The target is a DUF1844 domain-containing protein from the PVC group.

Target sequence: MPEASFSFFVTTLAMQATIALGDVPEPQTNKSQENLPQAKFIVDTLGMLQEKTKGNLTQEEAALIEGVLYELRMSYVQKTGGKK

Starting nanobody, numbered sequentially along the chain: QVQLVESGGGLVQTGGSLRLSCAASGRTFLIISMGWFRQAPGKEREFVSSINVFDGKTFYANSVKGRFTISRDNAKNTVYLQMNSLKAEDTAVYYCAASRDKENPLLTVSIANYWGQGTQVTVSS

Folding the sequences together gives this model.
């Protein structure tokens, strides 16, 4: 197991969100299923983490969470048909 | 979701060097490990080298240890395989592979989730 880091934590959450979006299969069942409320919660959590850590991240860490949020938000929007 | 594109293959003399590149694109945050496999005609695809994206730990097949070096750039989306002291036995199609498996630290054919199309390396005497 890698050492604890911001990058490892962010990618762990990002993987969970990707599974909840139905974009990759759940490891234990090997099935893809959408859970959009859960996906939104995780994406919002990542957004909160970005804000709480603003000014305190390395360049690499900031780029990682920014890229993660961009991709996950794009997928969420596509899944919801552009919003309610 | 993730695409892998290899480059750098070609024809080289015994004792020569080549550097392979593998660029990942798409949702690259899904990648936990990246590496290289190779397949010679009539043989099974075999592990060459891999690198973990978080701790940078590297692994090598015994047949290439000391001659090949795997590395990853600062952007963490491209891995390189520097191949020195090439031998005829190194002739193969080289495939880039990536896994999103957080539980297994070693990259194997069975756990690889993404594969490139391969690049030919030919070592002539």
């Amino acid at each position: 197991m890698p050492e604890a880091s911001f990058s490892f934590f962010v990618t762990t959450l990002a993987m969970q969100a990707t599974i909840a979006l139905g974009d990759v299969p759940e490891p234990q069942t090997n099935k893809s299923q959408e859970n959009l409320p859960q996906a939104k919660f995780i994406v919002d959590t990542l957004g909160m983490l970005q804000e709480k850590t603003k000014g305190n991240l390395t360049q690499e860490e900031a780029a990682l969470i920014e890229g993660v949020l961009y991709e996950l938000r794009m997928s969420y929007v596509q899944k919801t048909g552009g919003k309610k | 979701q993730v695409q892998l594109v290899e480059s750098g293959g070609g024809l080289v003399q015994t004792g020569g060097s080549l550097r392979l590149s593998c660029a990942a694109s798409g949702r690259t945050f899904l990648i936990i490990s990246m590496g290289w496999f190779r397949q010679a005609p009539g043989k099974e695809r075999e592990f060459v080298s891999s690198i973990n994206v978080f701790d940078g730990k590297t692994f090598y097949a015994n047949s290439v240890k000391g001659r090949f070096t795997i590395s990853r750039d600062n952007a963490k989306n491209t891995v390189y395989l520097q191949m020195n002291s090439l031998k005829a036995e190194d002739t193969a199609v080289y495939y880039c592979a990536a896994s999103r498996d957080k539980e297994n630290p070693l990259l194997t054919v069975s756990i690889a989730n993404y594969w490139g199309q391969g690049t030919q390396v030919t070592v002539s005497s």

None of these binders has been made or assayed; all structures and effects on binding are predictions.

The first mutant carries F29Y, in the binder's CDR1, where Phe29 rests against Ala14, Val68, Glu71 and Leu72 on the target's helices. It is a better predicted binder than the starting design and becomes the incumbent, the design on which further changes are made and against which they are judged. Tyr29 no longer touches Leu72, but it keeps the rest of the packing and forms a hydrogen bond to target Thr18. The gain probably comes from adding a polar anchor while preserving the aromatic ring.

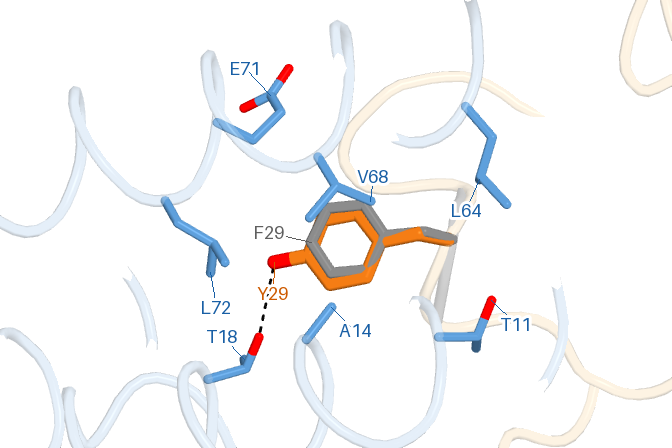
F29Y near target Ala14, Thr18, Val68, Glu71 and Leu72, with the old side chain gray, the new one orange and the target's residues blue. Only one of the repeated predictions is pictured each time, with dashes for its possible hydrogen bonds; the description keeps to bonds found in a majority of the models.

Y29H replaces that tyrosine, which lies against target Ala14, Val68 and Glu71 and bonds to Thr18. The modelled interaction gets much weaker, and Tyr29 stays. No reliable bound arrangement emerges. Histidine is also aromatic and can form hydrogen bonds, but its smaller, more polar ring may cover this largely nonpolar patch poorly.

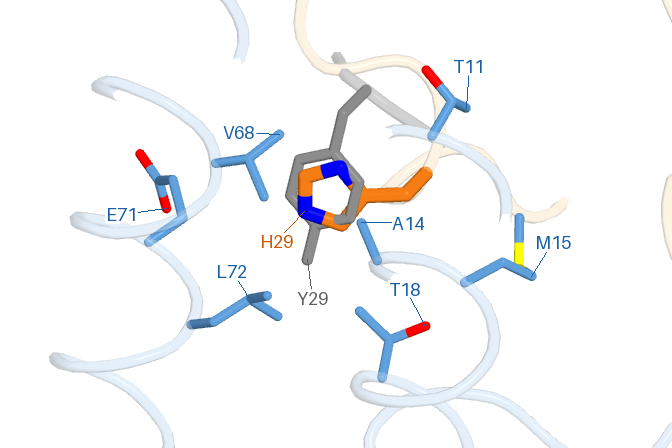
Y29H with target Ala14, Thr18, Val68, Glu71 and Leu72.

The next mutant pairs Y29S, at the same site, with Y114F in CDR3, where the binder's Tyr114 only grazes target Val24. It is a far poorer predicted binder and is set aside. Its placement on the target is uncertain, and the effects of the two changes cannot be separated. A plausible concern is that serine offers a hydroxyl without the ring that provides tyrosine's reach and packing surface.

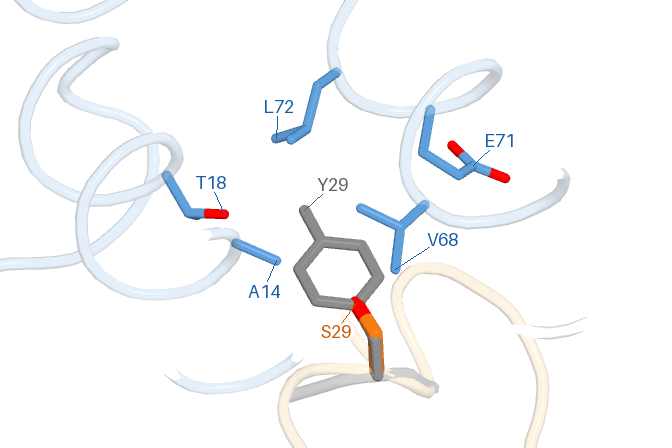
Y29S, laid onto the earlier design's pose, with target Ala14, Thr18, Val68, Glu71 and Leu72.

In CDR2, F54V alters a phenylalanine that sits against Pro2, Phe8 and Thr11 near the target's N-terminus. The modelled interaction gets weaker, so the incumbent keeps Phe54. The mutant cannot be placed with confidence. Valine is hydrophobic too, but a short, branched side chain probably cannot span these residues as a broad ring does.

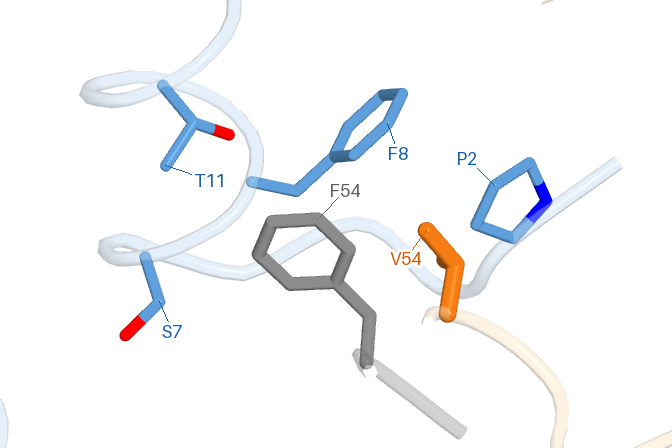
F54V with target Pro2, Ser7, Phe8 and Thr11.

R100K changes the CDR3 arginine that lies along target Met15 and Val24. The result is a much poorer predicted binder, and Arg100 is retained. There is no dependable model of this complex. Since lysine preserves the positive charge, the loss suggests that shape matters here: arginine is longer and ends in a flat guanidinium group that can lie against nonpolar side chains.

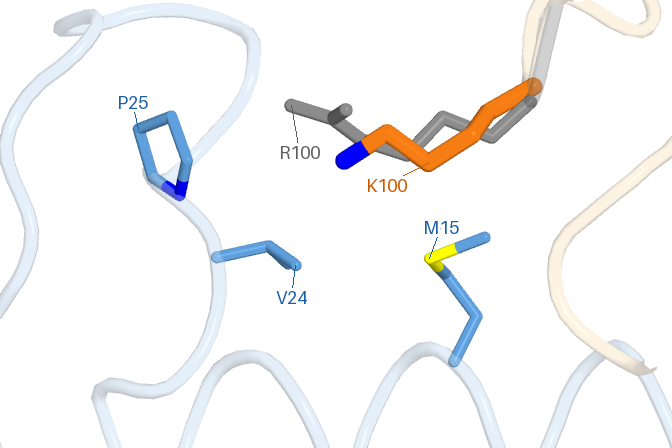
R100K, laid onto the earlier design's pose, with target Met15, Val24 and Pro25.

N104Q and T108S come together in CDR3, at positions where neither Asn104 nor Thr108 is in steady contact with the target. The modelled interaction gets stronger, and both changes pass into the incumbent. Gln104 and Ser108 make no lasting contact either, so the interface does not explain the gain. An effect on the loop's shape is possible, but neither change can be credited individually.

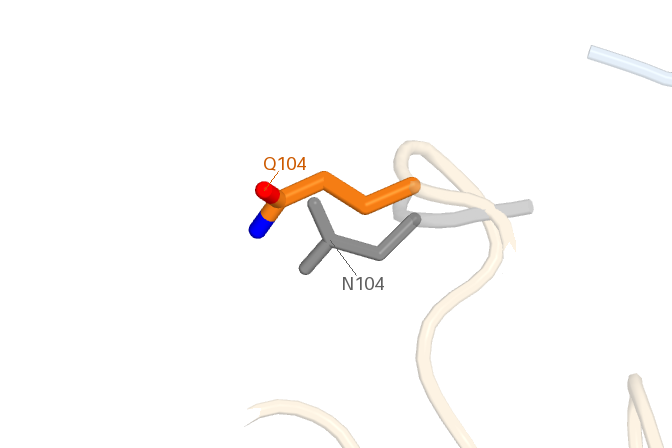
N104Q, with no target residue close enough to be drawn.

Nearby in the binder, L107I swaps a leucine that has no consistent target contact for its isomer. Predicted binding is essentially unchanged, and the incumbent keeps Leu107. Isoleucine also stays clear of the target, so moving the side chain's branch point apparently matters little here.

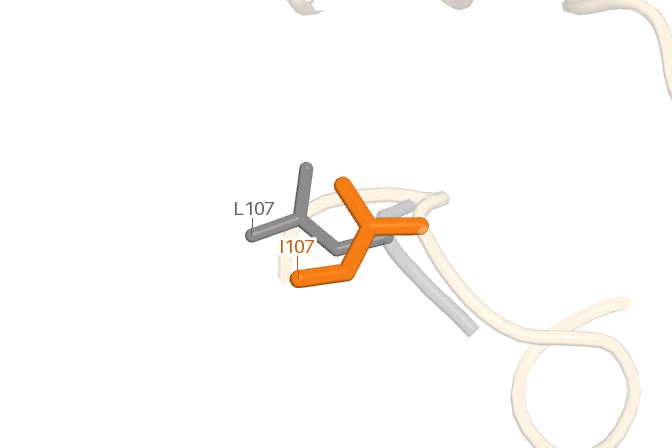
L107I, with no target residue near enough to show.

K102L changes a CDR3 lysine that, in the incumbent, rests on target Phe8. This mutant is a better predicted binder and takes over as the incumbent. Leu102 lies against the same ring, while the binder's Arg27 picks up packing against target Glu71. Leucine likely suits Phe8 because it provides a hydrocarbon surface without a charged tip that needs to stay hydrated, though the adjustment at Arg27 may contribute.

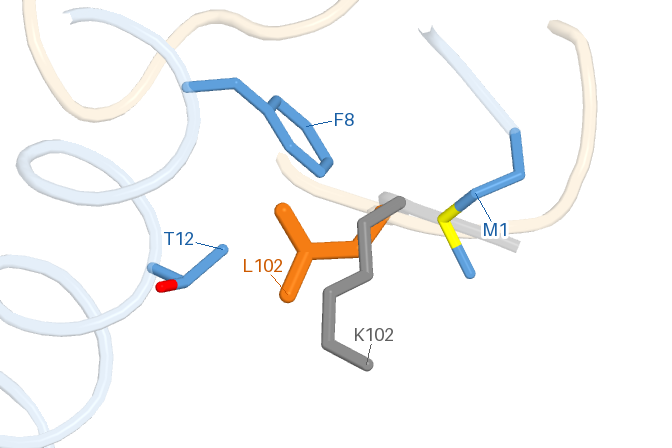
K102L with target Met1, Phe8 and Thr12.

The following mutant combines Y29F with R100H. The binder's Tyr29 contacts target Ala14, Val68 and Glu71 and bonds to Thr18, while its Arg100 covers target Met15 and Val24. The modelled interaction gets far weaker, and neither change is kept. Phe29 and His100 touch the same packing partners as before, but the Thr18 hydrogen bond is gone and the binder's Arg27 leaves target Glu71. The missing hydroxyl probably accounts for some of the loss, given the earlier comparison of phenylalanine and tyrosine, but histidine's share is unknown. Touching the same residues does not guarantee an equally good fit.

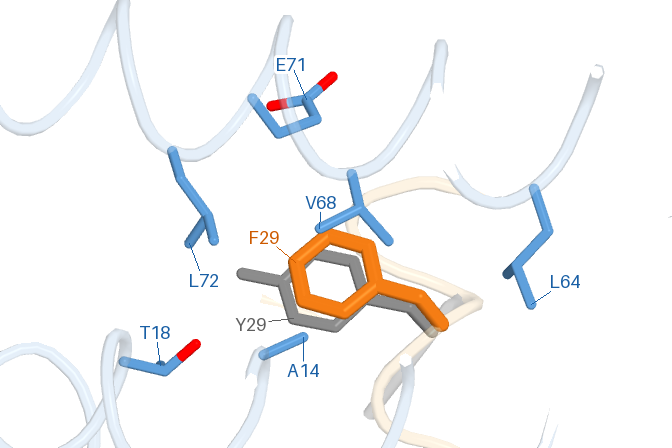
Y29F with target Ala14, Thr18, Val68, Glu71 and Leu72.

Y29H is now made in the incumbent that carries Leu102, Gln104 and Ser108, again replacing the tyrosine that links target Ala14 and Thr18 with Val68 and Glu71. It gives a much poorer predicted binder and is dropped. This time the contacts can be read: His29 touches only target Val68, and the binder's Arg27 loses Glu71. That supports the idea that histidine is too small or too polar to bridge the site.

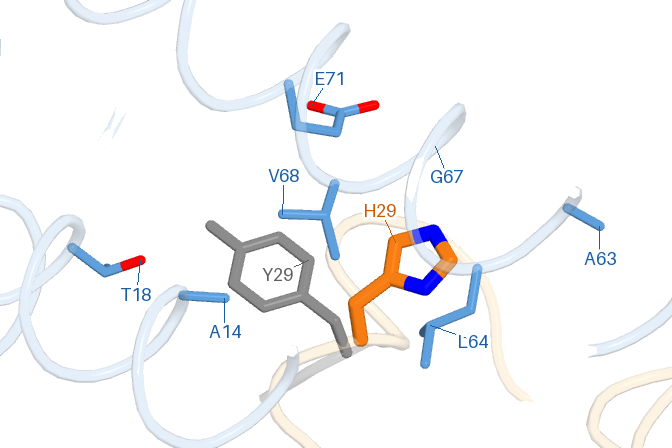
Y29H with target Ala14, Thr18, Leu64, Gly67, Val68 and Glu71.

D55L and R100L put leucines in place of the binder's Asp55, which brushes target Pro2 from CDR2, and its Arg100, which leans on target Met15 and Val24. The modelled interaction weakens sharply, leaving the incumbent as it is. No trustworthy pose is found. Leucine might seem a natural partner for methionine and valine, but it lacks arginine's reach and flat end. That reading agrees with R100K, although D55L may also be responsible.

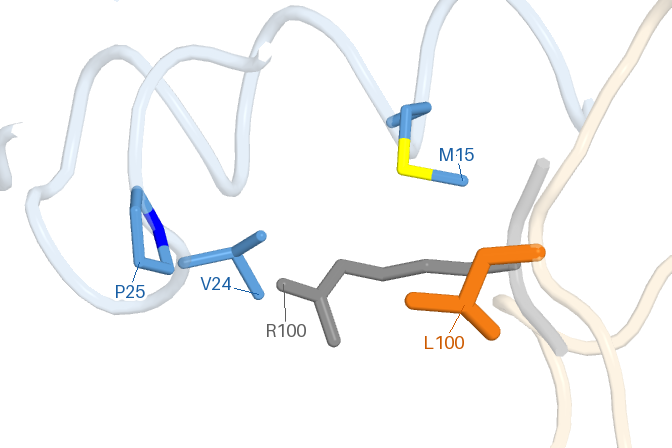
R100L with target Met15, Val24 and Pro25.

Y29G removes the side chain that meets target Ala14, Thr18, Val68 and Glu71. This is a far poorer predicted binder, so the tyrosine remains. The model settles on no convincing complex. Glycine can supply neither the ring's packing nor the hydroxyl's bond, and it may also make CDR1 more flexible.

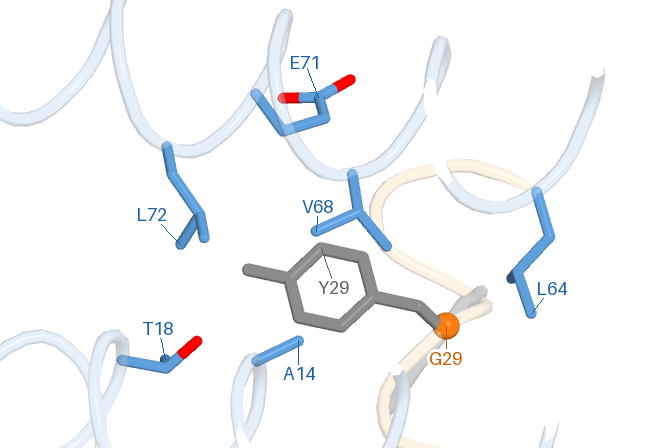
Y29G, laid onto the earlier design's pose, with target Ala14, Thr18, Val68, Glu71 and Leu72.

F54Y adds a hydroxyl to the CDR2 ring, which in the present incumbent contacts target Pro2, Ser7, Phe8 and Thr11. The modelled interaction gets weaker, and Phe54 stays. Tyr54 keeps all of that packing and even forms a hydrogen bond to Thr11, so the contacts alone do not explain the loss. The bond may fail to repay the cost of taking the hydroxyl out of water. The same substitution that helps at binder position 29 therefore does not transfer to this site.

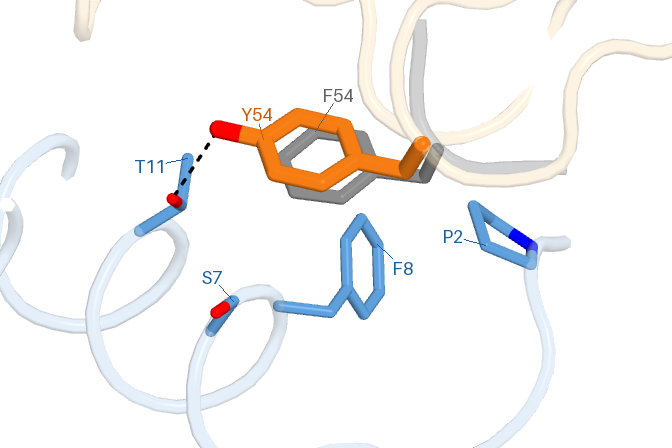
F54Y with target Pro2, Ser7, Phe8 and Thr11.

R27Y and I32S both fall in CDR1. The binder's Arg27 forms a salt bridge with target Asp23 and lies against Asp23 and Glu71, while its Ile32 lightly touches target Thr11. Together they make a much poorer predicted binder, which is not carried forward. Tyr27 contacts and hydrogen-bonds to Asp23 but loses Glu71, and Ser32 has no steady partner. In CDR3, Leu102 gains target Thr12 and Arg100 loses target Val24. Removing a positive charge from beside acidic residues is a likely cost, though this mutant cannot separate it from the effect of I32S.

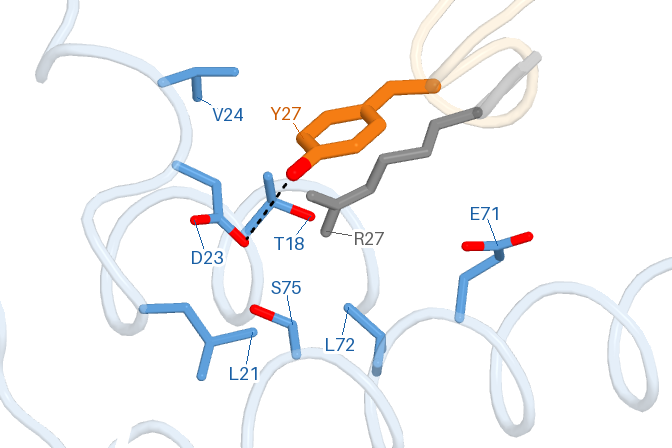
R27Y with target Thr18, Asp23, Val24, Glu71 and Leu72.

Another pairing, R27T with F54M, replaces the arginine that engages target Asp23 and Glu71 and the phenylalanine that covers target Pro2, Ser7, Phe8 and Thr11. The modelled interaction gets much weaker, and the incumbent stands. Thr27 has no stable contact with the target, and Met54 keeps only Ser7 and Phe8. Either change could matter: threonine is short and uncharged, and methionine's flexible chain lacks the breadth of a ring.

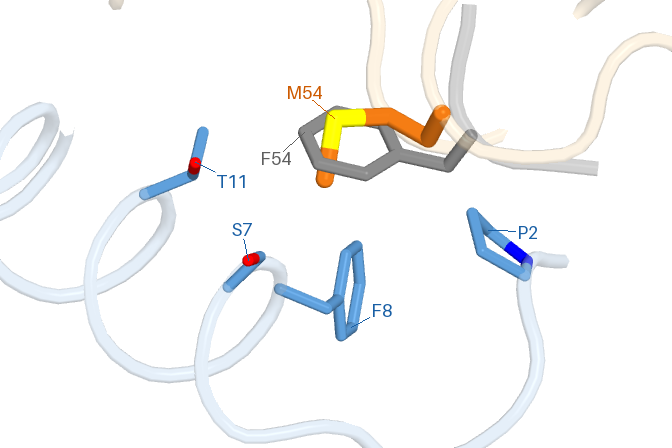
F54M with target Pro2, Ser7, Phe8 and Thr11.

N52D introduces a negative charge in CDR2, where Asn52 makes only glancing contact with target Pro2. The mutant is a better predicted binder and becomes the new incumbent. Asp52 has no steady contact with the target, so no direct interaction accounts for the gain. Aspartate is nearly the same size as asparagine, and it might help hold the loop bearing the binder's Phe54 in a useful shape, but that is conjecture.

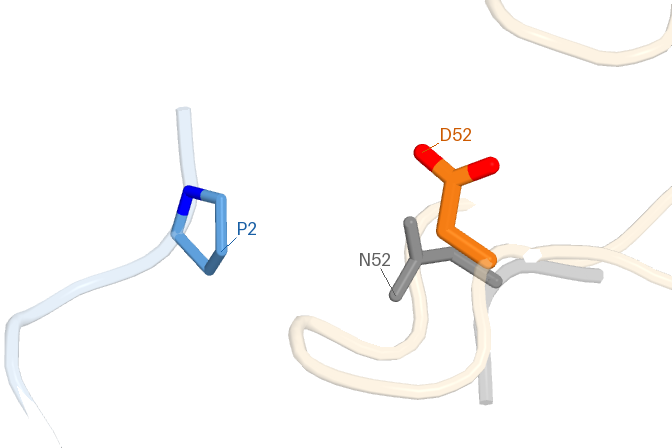
N52D with target Pro2.

On this new background, Y29N puts an amide in place of the ring that rests on target Ala14, Val68 and Glu71 and bonds to Thr18. The modelled interaction is far weaker, and the change is discarded. Asn29 reaches only target Val68. Elsewhere in CDR1, Arg27 loses target Glu71 and Ile32 loses the contact it now makes with target Met15 in the incumbent. Hydrogen-bonding ability is apparently of little use without enough bulk, and the wider losses suggest that tyrosine helps seat the whole loop.

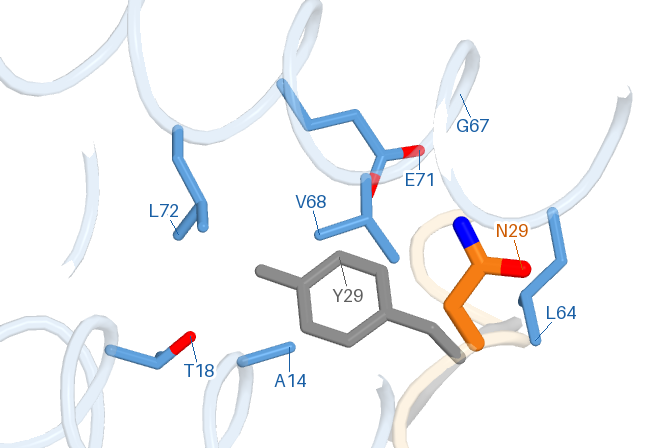
Y29N with target Ala14, Thr18, Gly67, Val68 and Glu71.

Y29L places an aliphatic side chain at the same position, where tyrosine spans target Ala14, Thr18, Val68 and Glu71. It is a much poorer predicted binder, and Tyr29 is kept. Leu29 settles against target Gly67 and Val68, and the binder's Leu30 picks up target Ala14. Once again, Arg27 and Ile32 lose their respective target partners Glu71 and Met15. Hydrophobicity alone seems insufficient, since leucine has neither the length and flat face of tyrosine nor its hydroxyl.

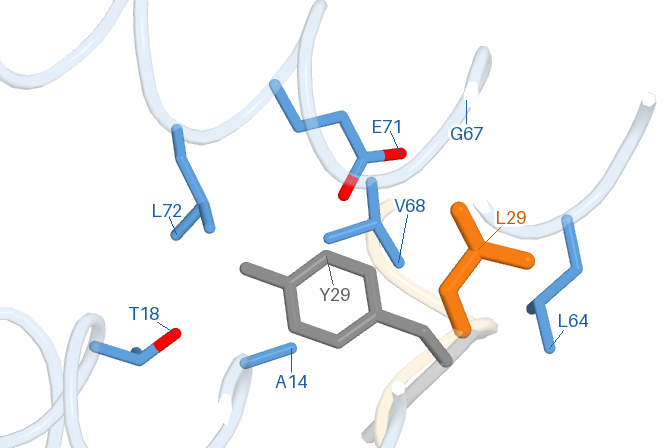
Y29L with target Ala14, Thr18, Gly67, Val68 and Glu71.

R27Y is then made by itself, replacing the arginine that forms a salt bridge with target Asp23 and lies against Glu71. The modelled interaction gets much weaker, so Arg27 remains. Tyr27 touches target Thr18 and Asp23 and hydrogen-bonds to Asp23, but the salt bridge and the Glu71 contact disappear. This change is thus enough to cause a large predicted loss without I32S. A neutral hydrogen bond is probably a poor substitute for a positive charge in this acidic neighborhood.

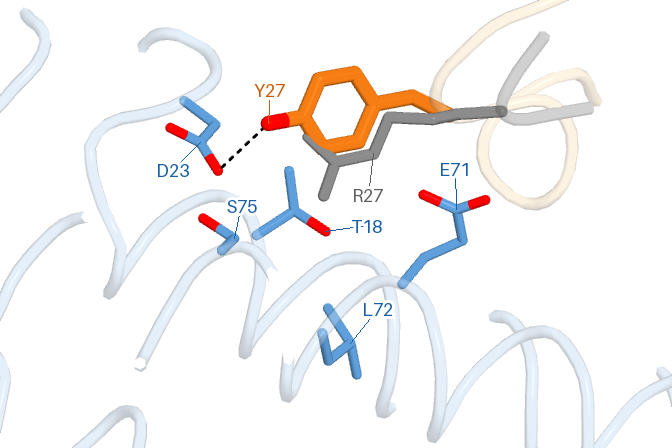
R27Y with target Thr18, Asp23, Glu71, Leu72 and Ser75.

The best design overall is the incumbent carrying F29Y, N52D, K102L, N104Q and T108S. It is a far better predicted binder than the starting nanobody, and its interface is modelled with confidence.

Final sequence: QVQLVESGGGLVQTGGSLRLSCAASGRTYLIISMGWFRQAPGKEREFVSSIDVFDGKTFYANSVKGRFTISRDNAKNTVYLQMNSLKAEDTAVYYCAASRDLEQPLLSVSIANYWGQGTQVTVSS

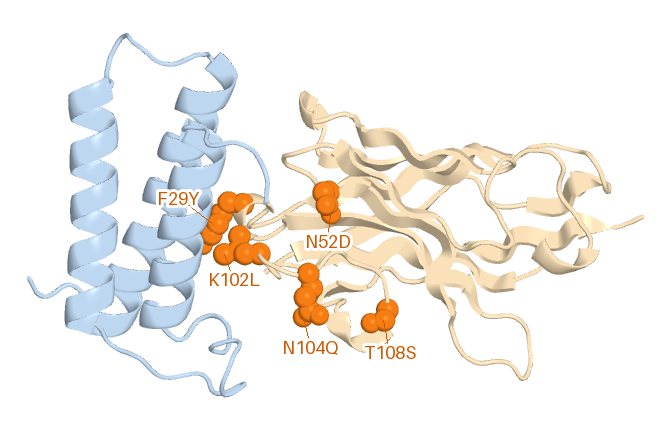
The whole final complex, with the target pale blue, the binder pale orange and the side chains that differ from the start as orange spheres.

For this target, the predictions favor a binder that covers the largely nonpolar helical surface with well-fitted side chains and anchors itself through Thr18 and Asp23. In CDR1, they favor tyrosine at position 29, with its ring against target Ala14, Val68 and Glu71 and a hydrogen bond to Thr18, and arginine at 27 to pair with target Asp23. The binder's Leu30 lies on target Met15 and Thr18, its Ile32 adds to the cover of Met15, and its framework Gln1 bonds to the Asp23 backbone, although none of these is varied on its own.

In CDR2, the preferred side chain at 54 is phenylalanine, spread over target Pro2, Ser7, Phe8 and Thr11. In CDR3, the predictions favor arginine at 100 along target Met15 and Val24, and nonpolar leucine over lysine at 102 against target Phe8. The binder's Asp52 and its Gln104 and Ser108 pair also improve predicted binding, for reasons the contacts do not reveal.

By the same predictions, the changes to avoid are smaller or non-aromatic residues at binder position 29, loss of the positive charge at 27, a shorter side chain or an added hydroxyl at 54, and replacement of arginine at 100, even with lysine.